How does a nanobody grip a surface where oily side chains sit right beside long, positively charged ones? That is the problem posed by this site on a phage associated protein from Pseudomonadota. Its helices and neighbouring strand offer leucine, isoleucine and alanine to bury, among lysines, arginines and glutamines that need either water or a polar partner. All structures and binding effects described here are predicted by computation, and none was measured in an experiment.

The target, possibly a single domain of the protein: MQVLLGEDFKRALKNYPKEDRRKIAEFIAHVQQNGLSGLPGRNKSSDNVPADDPQWLEKVRFAQRHNLWHYHIGIPKYNGGRYGDLTSAYILHYTLCDGFIKIIGFDRHPPFILPDIPK

The starting nanobody: AVQLQASGGGFVQPGGSLRLSCAASGFTSSIGVMGWFRQAPGKEREFVSAIILALDYAYYADSVKGRFTISRDNSKNTVYLQMNSLRAEDTATYYCAAANKIYVRRINAKDVDYWGQGTQVTVSS

This is the structural model for those sequences.
């Protein structure tokens, strides 16, 4: 599966610690070799919006329109869970497309905030 | 279009060192990875090393790991290949290569979008 980087995300990478960039490269390598299967961290559609979110419907529609997903990348570390559902303070936001993903963001989670979709 | 200009080849004794340079010009914002391939006479062009520009992440063919180091100039679209502990089997024409897509740990010649001119490296007693 191919992996693309959104332009804003690509520019932001210059400001990240080398260790975080290494973990992002390892995620990309995994996806290229295995697709989205066998990932250690929680990987979910971002249409799984908390039921009490006052913008629930808007967020669900936005996530579905853009095929938006988020992945717990293990940054700074995995905080717990079982393999395949480990959580971390930081996640990658990506769009899932036919034959590729596009990484568009890197944020804390929680809170549940959807990223802008770059051009 | 992207143009790649390689330099730094030459003649060196076994155990010696050389440093190759590759400068990218043109529409370089599209480049995801830059690297080096080499081709000895009668052989296919083979992967040597690459660096993912946005991640500053380097990787190497097993045959050169520990002896070669790829790096980049933070202010320019230039990559370097520091080749240490050179051996006769390192004798080849070295080609700078770039691809728009990101490839990690593995890139094949068919995945390369832009090739530079070759620069000759000769390691001989």
């Amino acid at each position: 599966m191919q992996v693309l980087l959104g332009e804003d995300f690509k520019r932001a990478l210059k400001n990240y610690p080398k260790e975080d960039r290494r973990k992002i490269a390892e995620f990309i390598a995994h996806v290229q070799q295995n697709g989205l299967s066998g990932l250690p961290g929680r990987n979910k559609s971002s249409d799984n919006v908390p039921a009490d979110d006052p913008q629930w419907l808007e967020k669900v529609r936005f996530a579905q329109r853009h095929n938006l997903w988020h992945y717990h990348i293990g940054i700074p570390k995995y905080n717990g869970g079982r393999y395949g559902d480990l959580t971390s303070a930081y996640i990658l936001h990506y769009t899932l497309c036919d034959g590729f993903i596009k990484i568009i963001g890197f944020d804390r989670h929680p809170p549940f905030i959807l990223p802008d979709i770059p051009k | 279009a992207v143009q790649l200009q390689a330099s730094g080849g030459g003649f060196v004794q076994p155990g010696g060192s050389l440093r190759l340079s590759c400068a990218a010009s043109g529409f370089t914002s599209s480049i995801g990875v830059m690297g080096w391939f080499r081709q000895a006479p009668g052989k296919e062009r083979e992967f040597v090393s690459a660096i993912i520009l946005a991640l500053d992440y380097a990787y190497y063919a097993d045959s050169v790991k520990g002896r070669f180091t790829i790096s980049r100039d933070n202010s320019k679209n230039t990559v370097y290949l520091q080749m240490n502990s050179l051996r006769a089997e390192d004798t080849a024409t070295y080609y700078c290569a770039a691809a728009n897509k990101i490839y990690v740990r593995r890139i094949n010649a068919k995945d390369v979008d832009y090739w530079g001119q070759g620069t000759q490296v000769t390691v001989s007693s």

Residues are numbered sequentially along each chain, without an antibody scheme. At the start, the binder's CDR2 sets Ala54, Leu55 and Tyr57 against helical parts of the target. In CDR3, Ile102 reaches the strand, while Val104 and Arg105 lie against a helix. Each mutant is made from, and compared with, the best design so far, called the baseline.

What happens with I107L, which exchanges an isoleucine in the binder's CDR3 for its isomer?

The mutant ranks far worse, and the starting design remains the baseline. Ile107 has no lasting contact with the target, yet with leucine there the complex cannot be modelled reliably. The contacts do not explain this. Possibly the branching of isoleucine helps hold the loop in shape.

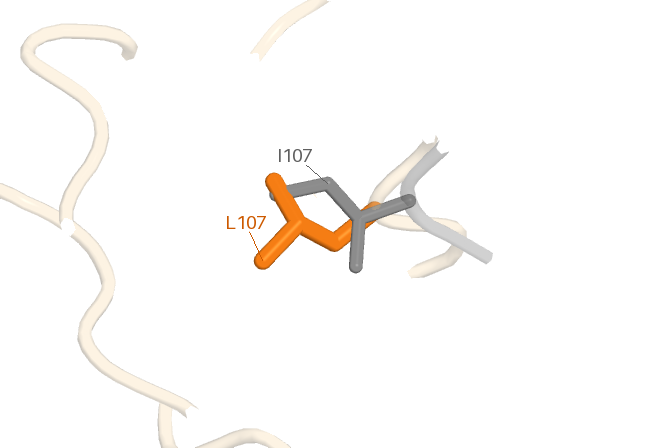
I107L overlaid on the earlier design's pose, with the old side chain gray and the new one orange; target residues, blue in close-ups, are too distant to appear here. Here and below, any dashes link polar atoms that lie close in one sampled model; some don't hold up in repeat predictions, and the text doesn't count them.

How does G32S, in CDR1, affect the design?

Computed binding goes up, and this mutant becomes the baseline. Neither the binder's glycine nor the serine replacing it touches the target consistently, so any benefit is presumably indirect. Serine allows fewer backbone conformations than glycine and may steady the loop.

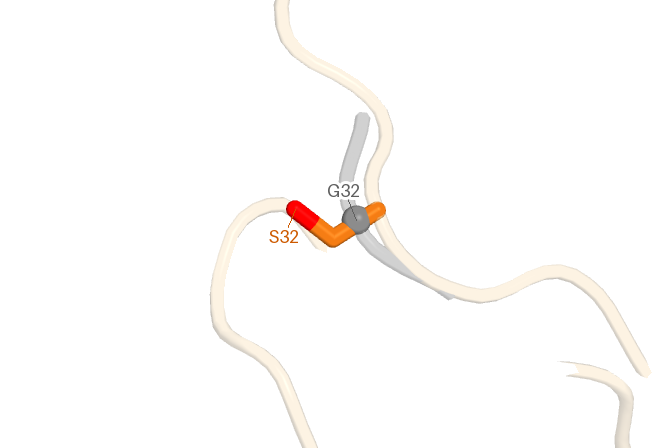
Close-up of G32S, with no target residue near enough to draw.

What comes of combining I52V in CDR2 with A109V in CDR3?

The pair ranks better, and both mutations join G32S in the baseline. One side chain shrinks and the other grows, but neither position engages the target steadily before or after. They may adjust how the loops sit, though the contacts offer no explanation and neither mutation can be credited alone.

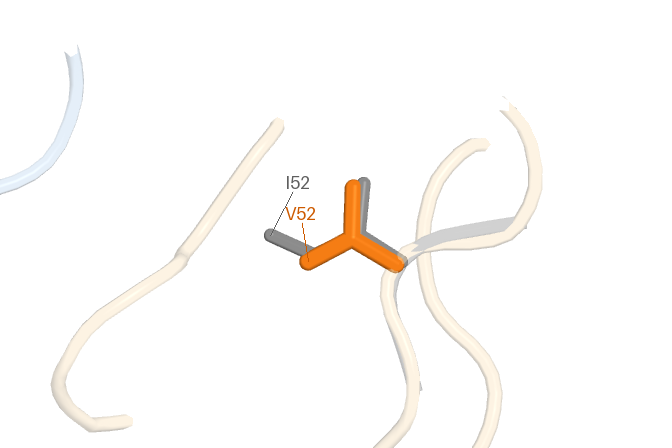
Close-up of I52V, with no target residue in drawing range.

What if L55V shortens a leucine in CDR2?

Computed binding drops sharply, so leucine stays. The binder's Leu55 nestles among the target's helical residues Leu13, Arg21, Ile24 and Ala25, a largely nonpolar patch to which arginine can contribute its hydrocarbon stem. With valine, no dependable binding arrangement emerges. Valine is also hydrophobic, but it is a carbon smaller and branches nearer the backbone, so it probably cannot reach as far into the patch.

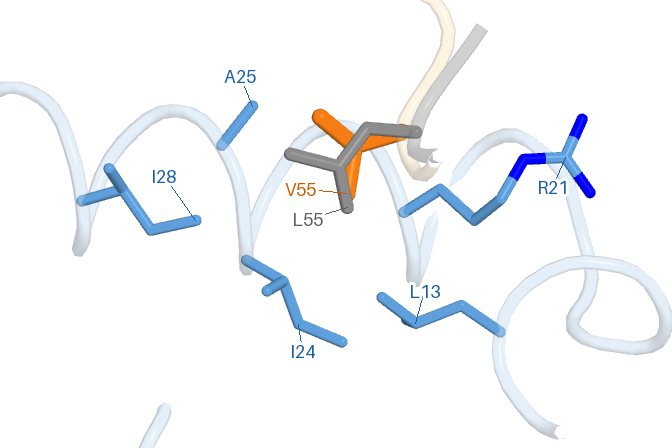
L55V beside target residues Leu13, Arg21, Ile24, Ala25 and Ile28.

How does the design respond to D56Y, an aromatic ring in place of a CDR2 acid?

It ranks about the same, and the baseline is kept. In that baseline, the binder's Asp56 forms a salt bridge with target Lys18. Tyrosine gives this up and leans against target Arg21. Elsewhere, binder Leu55 gains a backbone hydrogen bond to Arg21, while binder Val104 loses its own to target Gln32. The gains and losses appear to cancel.

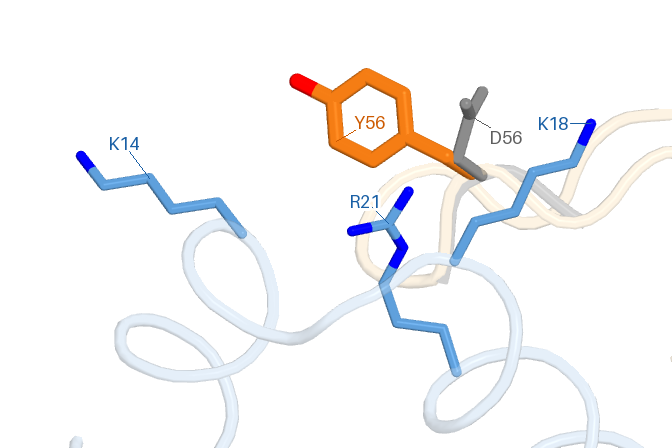
D56Y with the target's Lys14, Lys18 and Arg21.

And what does D56W do at the same position?

Computed binding is again essentially unchanged, so aspartate remains. Tryptophan trades the salt bridge for contact with the target's Lys14 and Arg21. Binder Leu55 again gains its backbone hydrogen bond to Arg21, but binder Lys101 loses contact with target Gln2. Aromatic rings often lie well against lysine and arginine, which may make up for the lost charge pair.

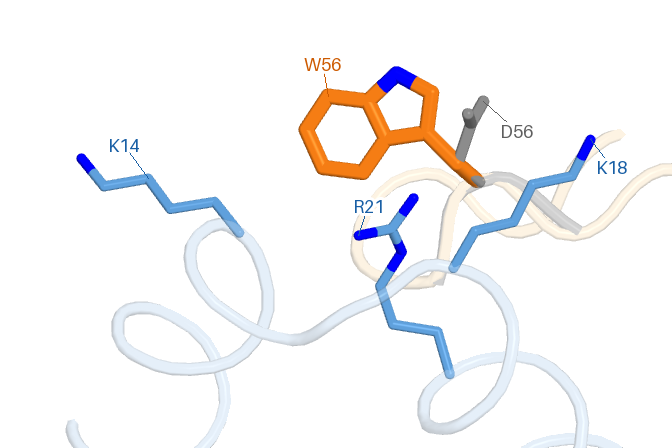
D56W shown near target residues Lys14, Lys18 and Arg21.

What is the effect of V104M, which lengthens a side chain in CDR3?

This mutant ranks worse and is set aside. The binder's Val104 rests against Ala25, Ile28 and Ala29 on a target helix and makes a backbone hydrogen bond with Gln32. Methionine keeps all of that and adds packing against Gln32, so no lost contact accounts for the result. Compact valine may simply fit this helix face more closely, with less flexibility to give up on binding.

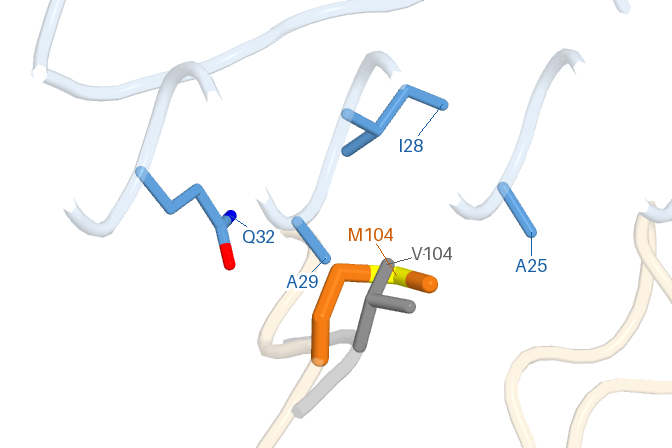
V104M against the target's Ala25, Ile28, Ala29 and Gln32.

Where does V104W leave the design?

Far down in computed binding, so valine is retained. In place of valine's fit against target Ala25, Ile28 and Ala29 and its hydrogen bond to Gln32, the prediction finds no convincing placement for the binder. Small alanines let a loop come close to a helix, and tryptophan is probably too bulky for the space between them.

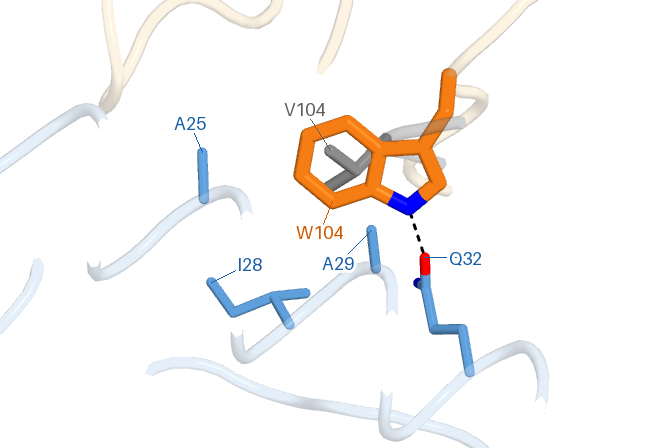
V104W with target residues Ala25, Ile28, Ala29 and Gln32.

What follows when I102V removes a methyl group in CDR3?

Computed binding goes down, and Ile102 stays. Like isoleucine, valine meets Leu5 on the target's strand and keeps the backbone hydrogen bond to target Gln32. The losses appear nearby: binder Lys101 parts from target Gln2, and binder Val104 from target Ala25. This suggests that the full isoleucine helps seat the surrounding stretch of CDR3.

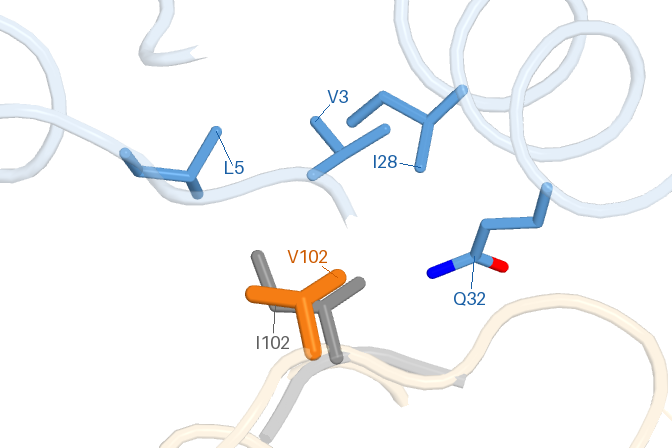
I102V among the target's Val3, Leu5, Ile28 and Gln32.

How does Y57T, in CDR2, compare with the baseline?

It ranks far worse and is dropped. The binder's Tyr57 lies against Arg22 and Ala25 on the target helix, whereas the threonine mutant has no trustworthy modelled complex. Threonine retains a hydroxyl group but lacks the ring, so the likely loss is a broad, flat surface able to span both the arginine and the alanine.

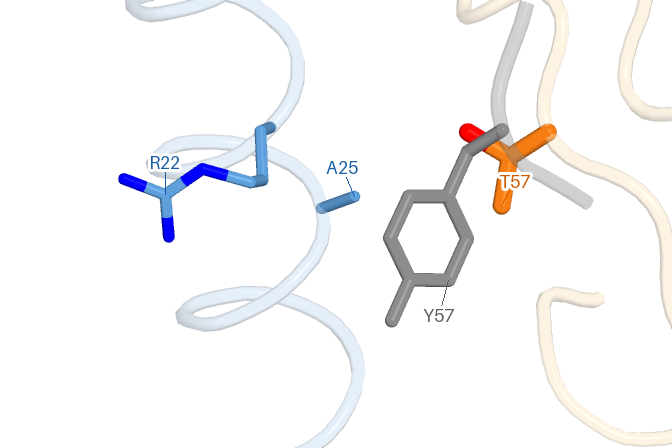
Y57T next to target residues Arg22 and Ala25.

What about D56L, which makes that CDR2 position aliphatic?

The mutant ranks worse, leaving aspartate in place. The salt bridge to target Lys18 disappears, and leucine only grazes target Arg21. Binder Leu55 gains the same backbone hydrogen bond to Arg21 seen with tyrosine and tryptophan, so that bond alone seems insufficient. Offsetting the salt bridge may take the fuller contact those rings provide.

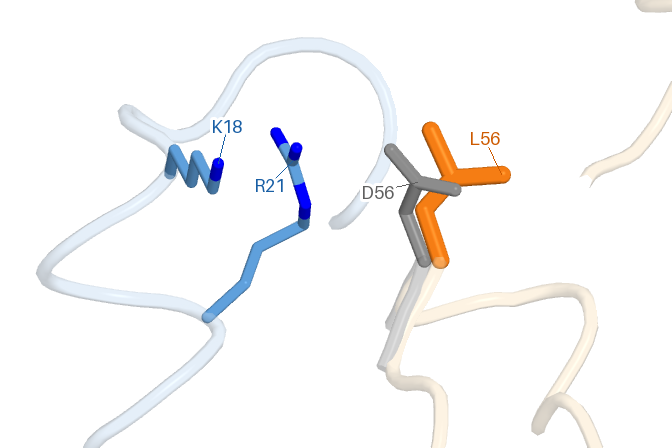
L56 replacing D56 in the D56L mutant, with the target's Lys18 and Arg21.

What results from L55T in CDR2 together with K101S in CDR3?

Computed binding falls steeply, and neither mutation is kept. In the baseline, Leu55 covers the patch formed by target Leu13, Arg21, Ile24 and Ala25, and Lys101 touches target Gln2. The double mutant cannot be placed on the target with any certainty. A short, polar threonine seems a poor match for that patch, in line with L55V, but its effect cannot be separated from that of K101S.

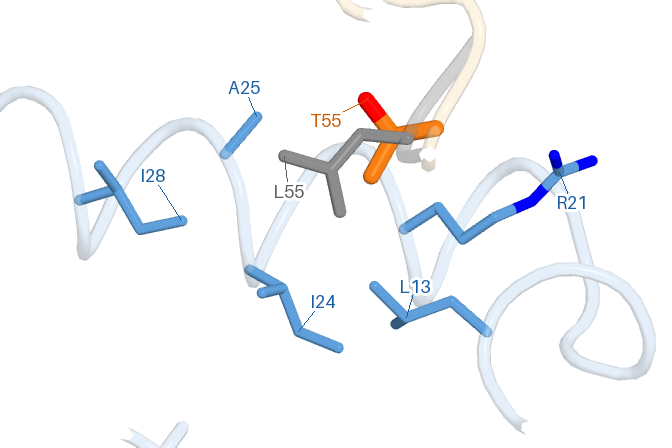
L55T overlaid on the earlier design's pose, with target residues Leu13, Arg21, Ile24, Ala25 and Ile28.

How does R105N, a small neutral amide in place of a CDR3 arginine, fare?

It ranks better and becomes the new baseline. The binder's Arg105 sits against target Ala29, which asparagine only brushes, so added contact is not the explanation. Removing a positive charge may help against a site rich in lysine and arginine, or a shorter side chain may be easier to accommodate, but both ideas are conjecture.

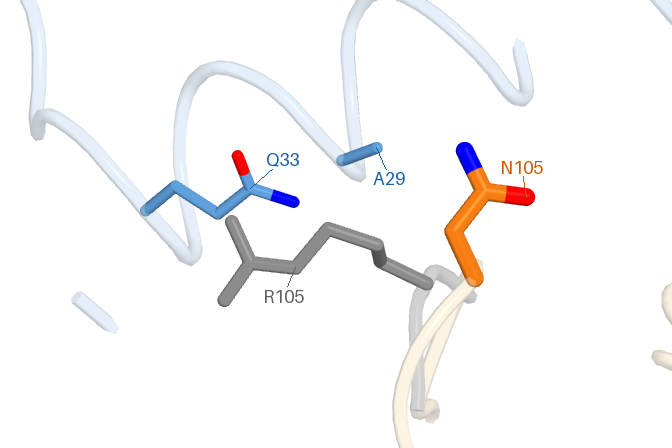
R105N near the target's Ala29 and Gln33.

What happens when A54W in CDR2 is paired with I102T in CDR3?

The result ranks far worse, and the baseline stands. Binder Ala54 normally meets target Lys10, while Ile102 contacts target Leu5 and hydrogen bonds to Gln32. With both changed, the prediction settles on no reliable complex. Tryptophan may crowd the helix, and threonine may be too small and polar for Leu5. Either or both could be responsible.

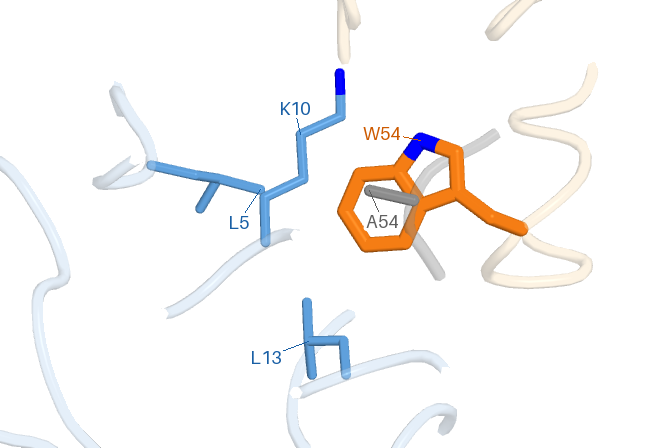
A54W with target residues Leu5, Lys10 and Leu13.

What do I102N and V104K do when they make this stretch of CDR3 more polar?

They send computed binding far down, and both are discarded. The original side chains cover the target's Leu5, Ala25, Ile28 and Ala29, with backbone hydrogen bonds to Gln32, but the mutant has no well-defined position on the target. Burying an amide and a charge against hydrocarbon would cost them their water with little in return. That is a plausible cause, though each mutation's share is unknown.

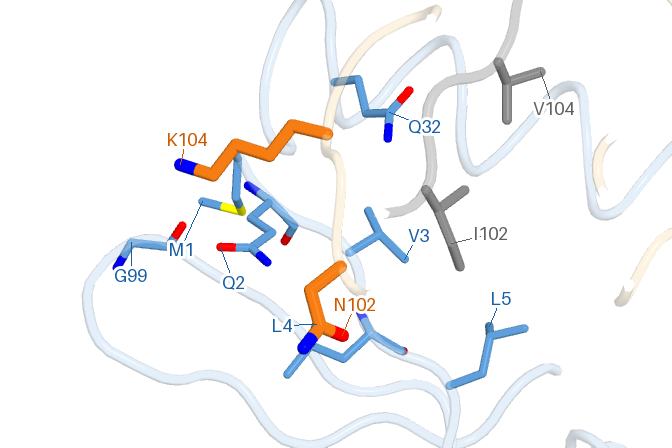
V104K and I102N overlaid on the earlier design's pose, with target residues including Gln2, Val3, Leu5 and Gln32.

How does V104I, which adds a methyl group in CDR3, turn out?

It ranks far worse, so Val104 stays. Isoleucine retains contact with target Ile28 and Ala29 and the backbone hydrogen bond to Gln32, but loses Ala25. Over in CDR2, binder Tyr57 also loses contact with target Arg22. Extra bulk on a stiff, branched side chain may wedge the binder away from the helix. That would fit the result with tryptophan, and the milder penalty for methionine, which can bend aside.

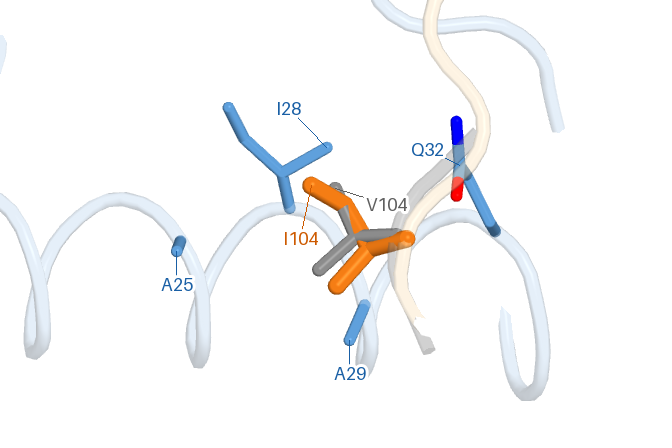
V104I beside the target's Ala25, Ile28, Ala29 and Gln32.

What is the outcome of S32A in CDR1 combined with A54K in CDR2?

Computed binding goes down by a large margin, and neither mutation is adopted. Binder Ser32 has no persistent target contact, Ala54 lies against target Lys10, and the mutant yields no credible bound structure. A lysine facing Lys10 could bring both crowding and repulsion, but losing the serine that helped earlier may also matter.

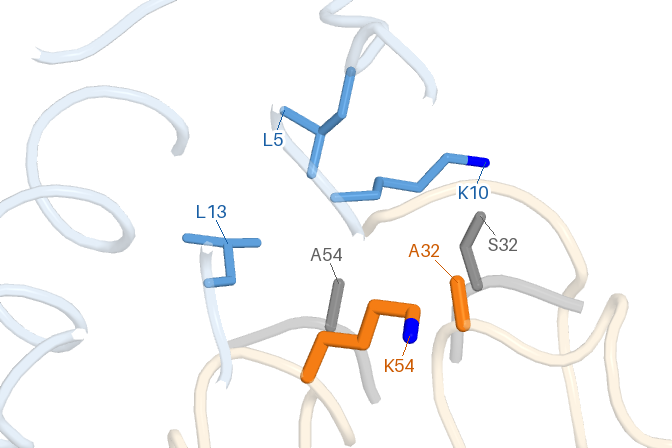
A54K and S32A, with target residues Leu5, Lys10 and Leu13.

Which design comes out best overall?

It is the baseline carrying G32S, I52V, R105N and A109V, which ranks far better than the start and has a confidently predicted interface.

Its sequence: AVQLQASGGGFVQPGGSLRLSCAASGFTSSISVMGWFRQAPGKEREFVSAIVLALDYAYYADSVKGRFTISRDNSKNTVYLQMNSLRAEDTATYYCAAANKIYVNRINVKDVDYWGQGTQVTVSS

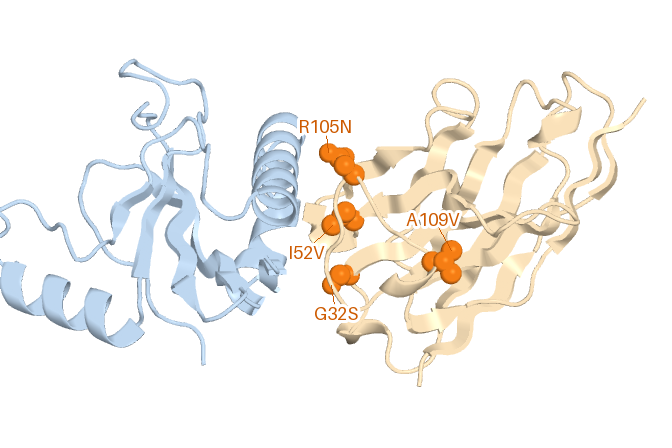
The whole final complex, with the target pale blue, the binder pale orange and the side chains that differ from the start as orange spheres.

So what does this target want from a binder?

The predictions favor closely sized hydrophobic side chains at the centre of the interface. In CDR2, that means Leu55 reaching among target Leu13, Arg21, Ile24 and Ala25, and the ring of Tyr57 across target Arg22 and Ala25. In CDR3, it means Ile102 against target Leu5 and a compact Val104 against target Ala25, Ile28 and Ala29, both with backbone hydrogen bonds to Gln32.

Around that centre, binder Asp56 pairs with target Lys18, and an aromatic ring serves about equally there while leucine does not. Binder Ala54 and Lys101 meet target Lys10 and Gln2 respectively, though their requirements are less certain because they change only in double mutants. The predictions also prefer asparagine to arginine at binder position 105, along with Ser32, Ile107 and the Val52 and Val109 pair, all of which have little or no target contact.

For computed binding, the changes to avoid are shortening the binder's Leu55, Tyr57 or Ile102, enlarging Val104 and, more tentatively, adding bulk at position 54 or polar groups over the target's hydrophobic surface. At this site, even a single carbon can shift the predicted fit considerably.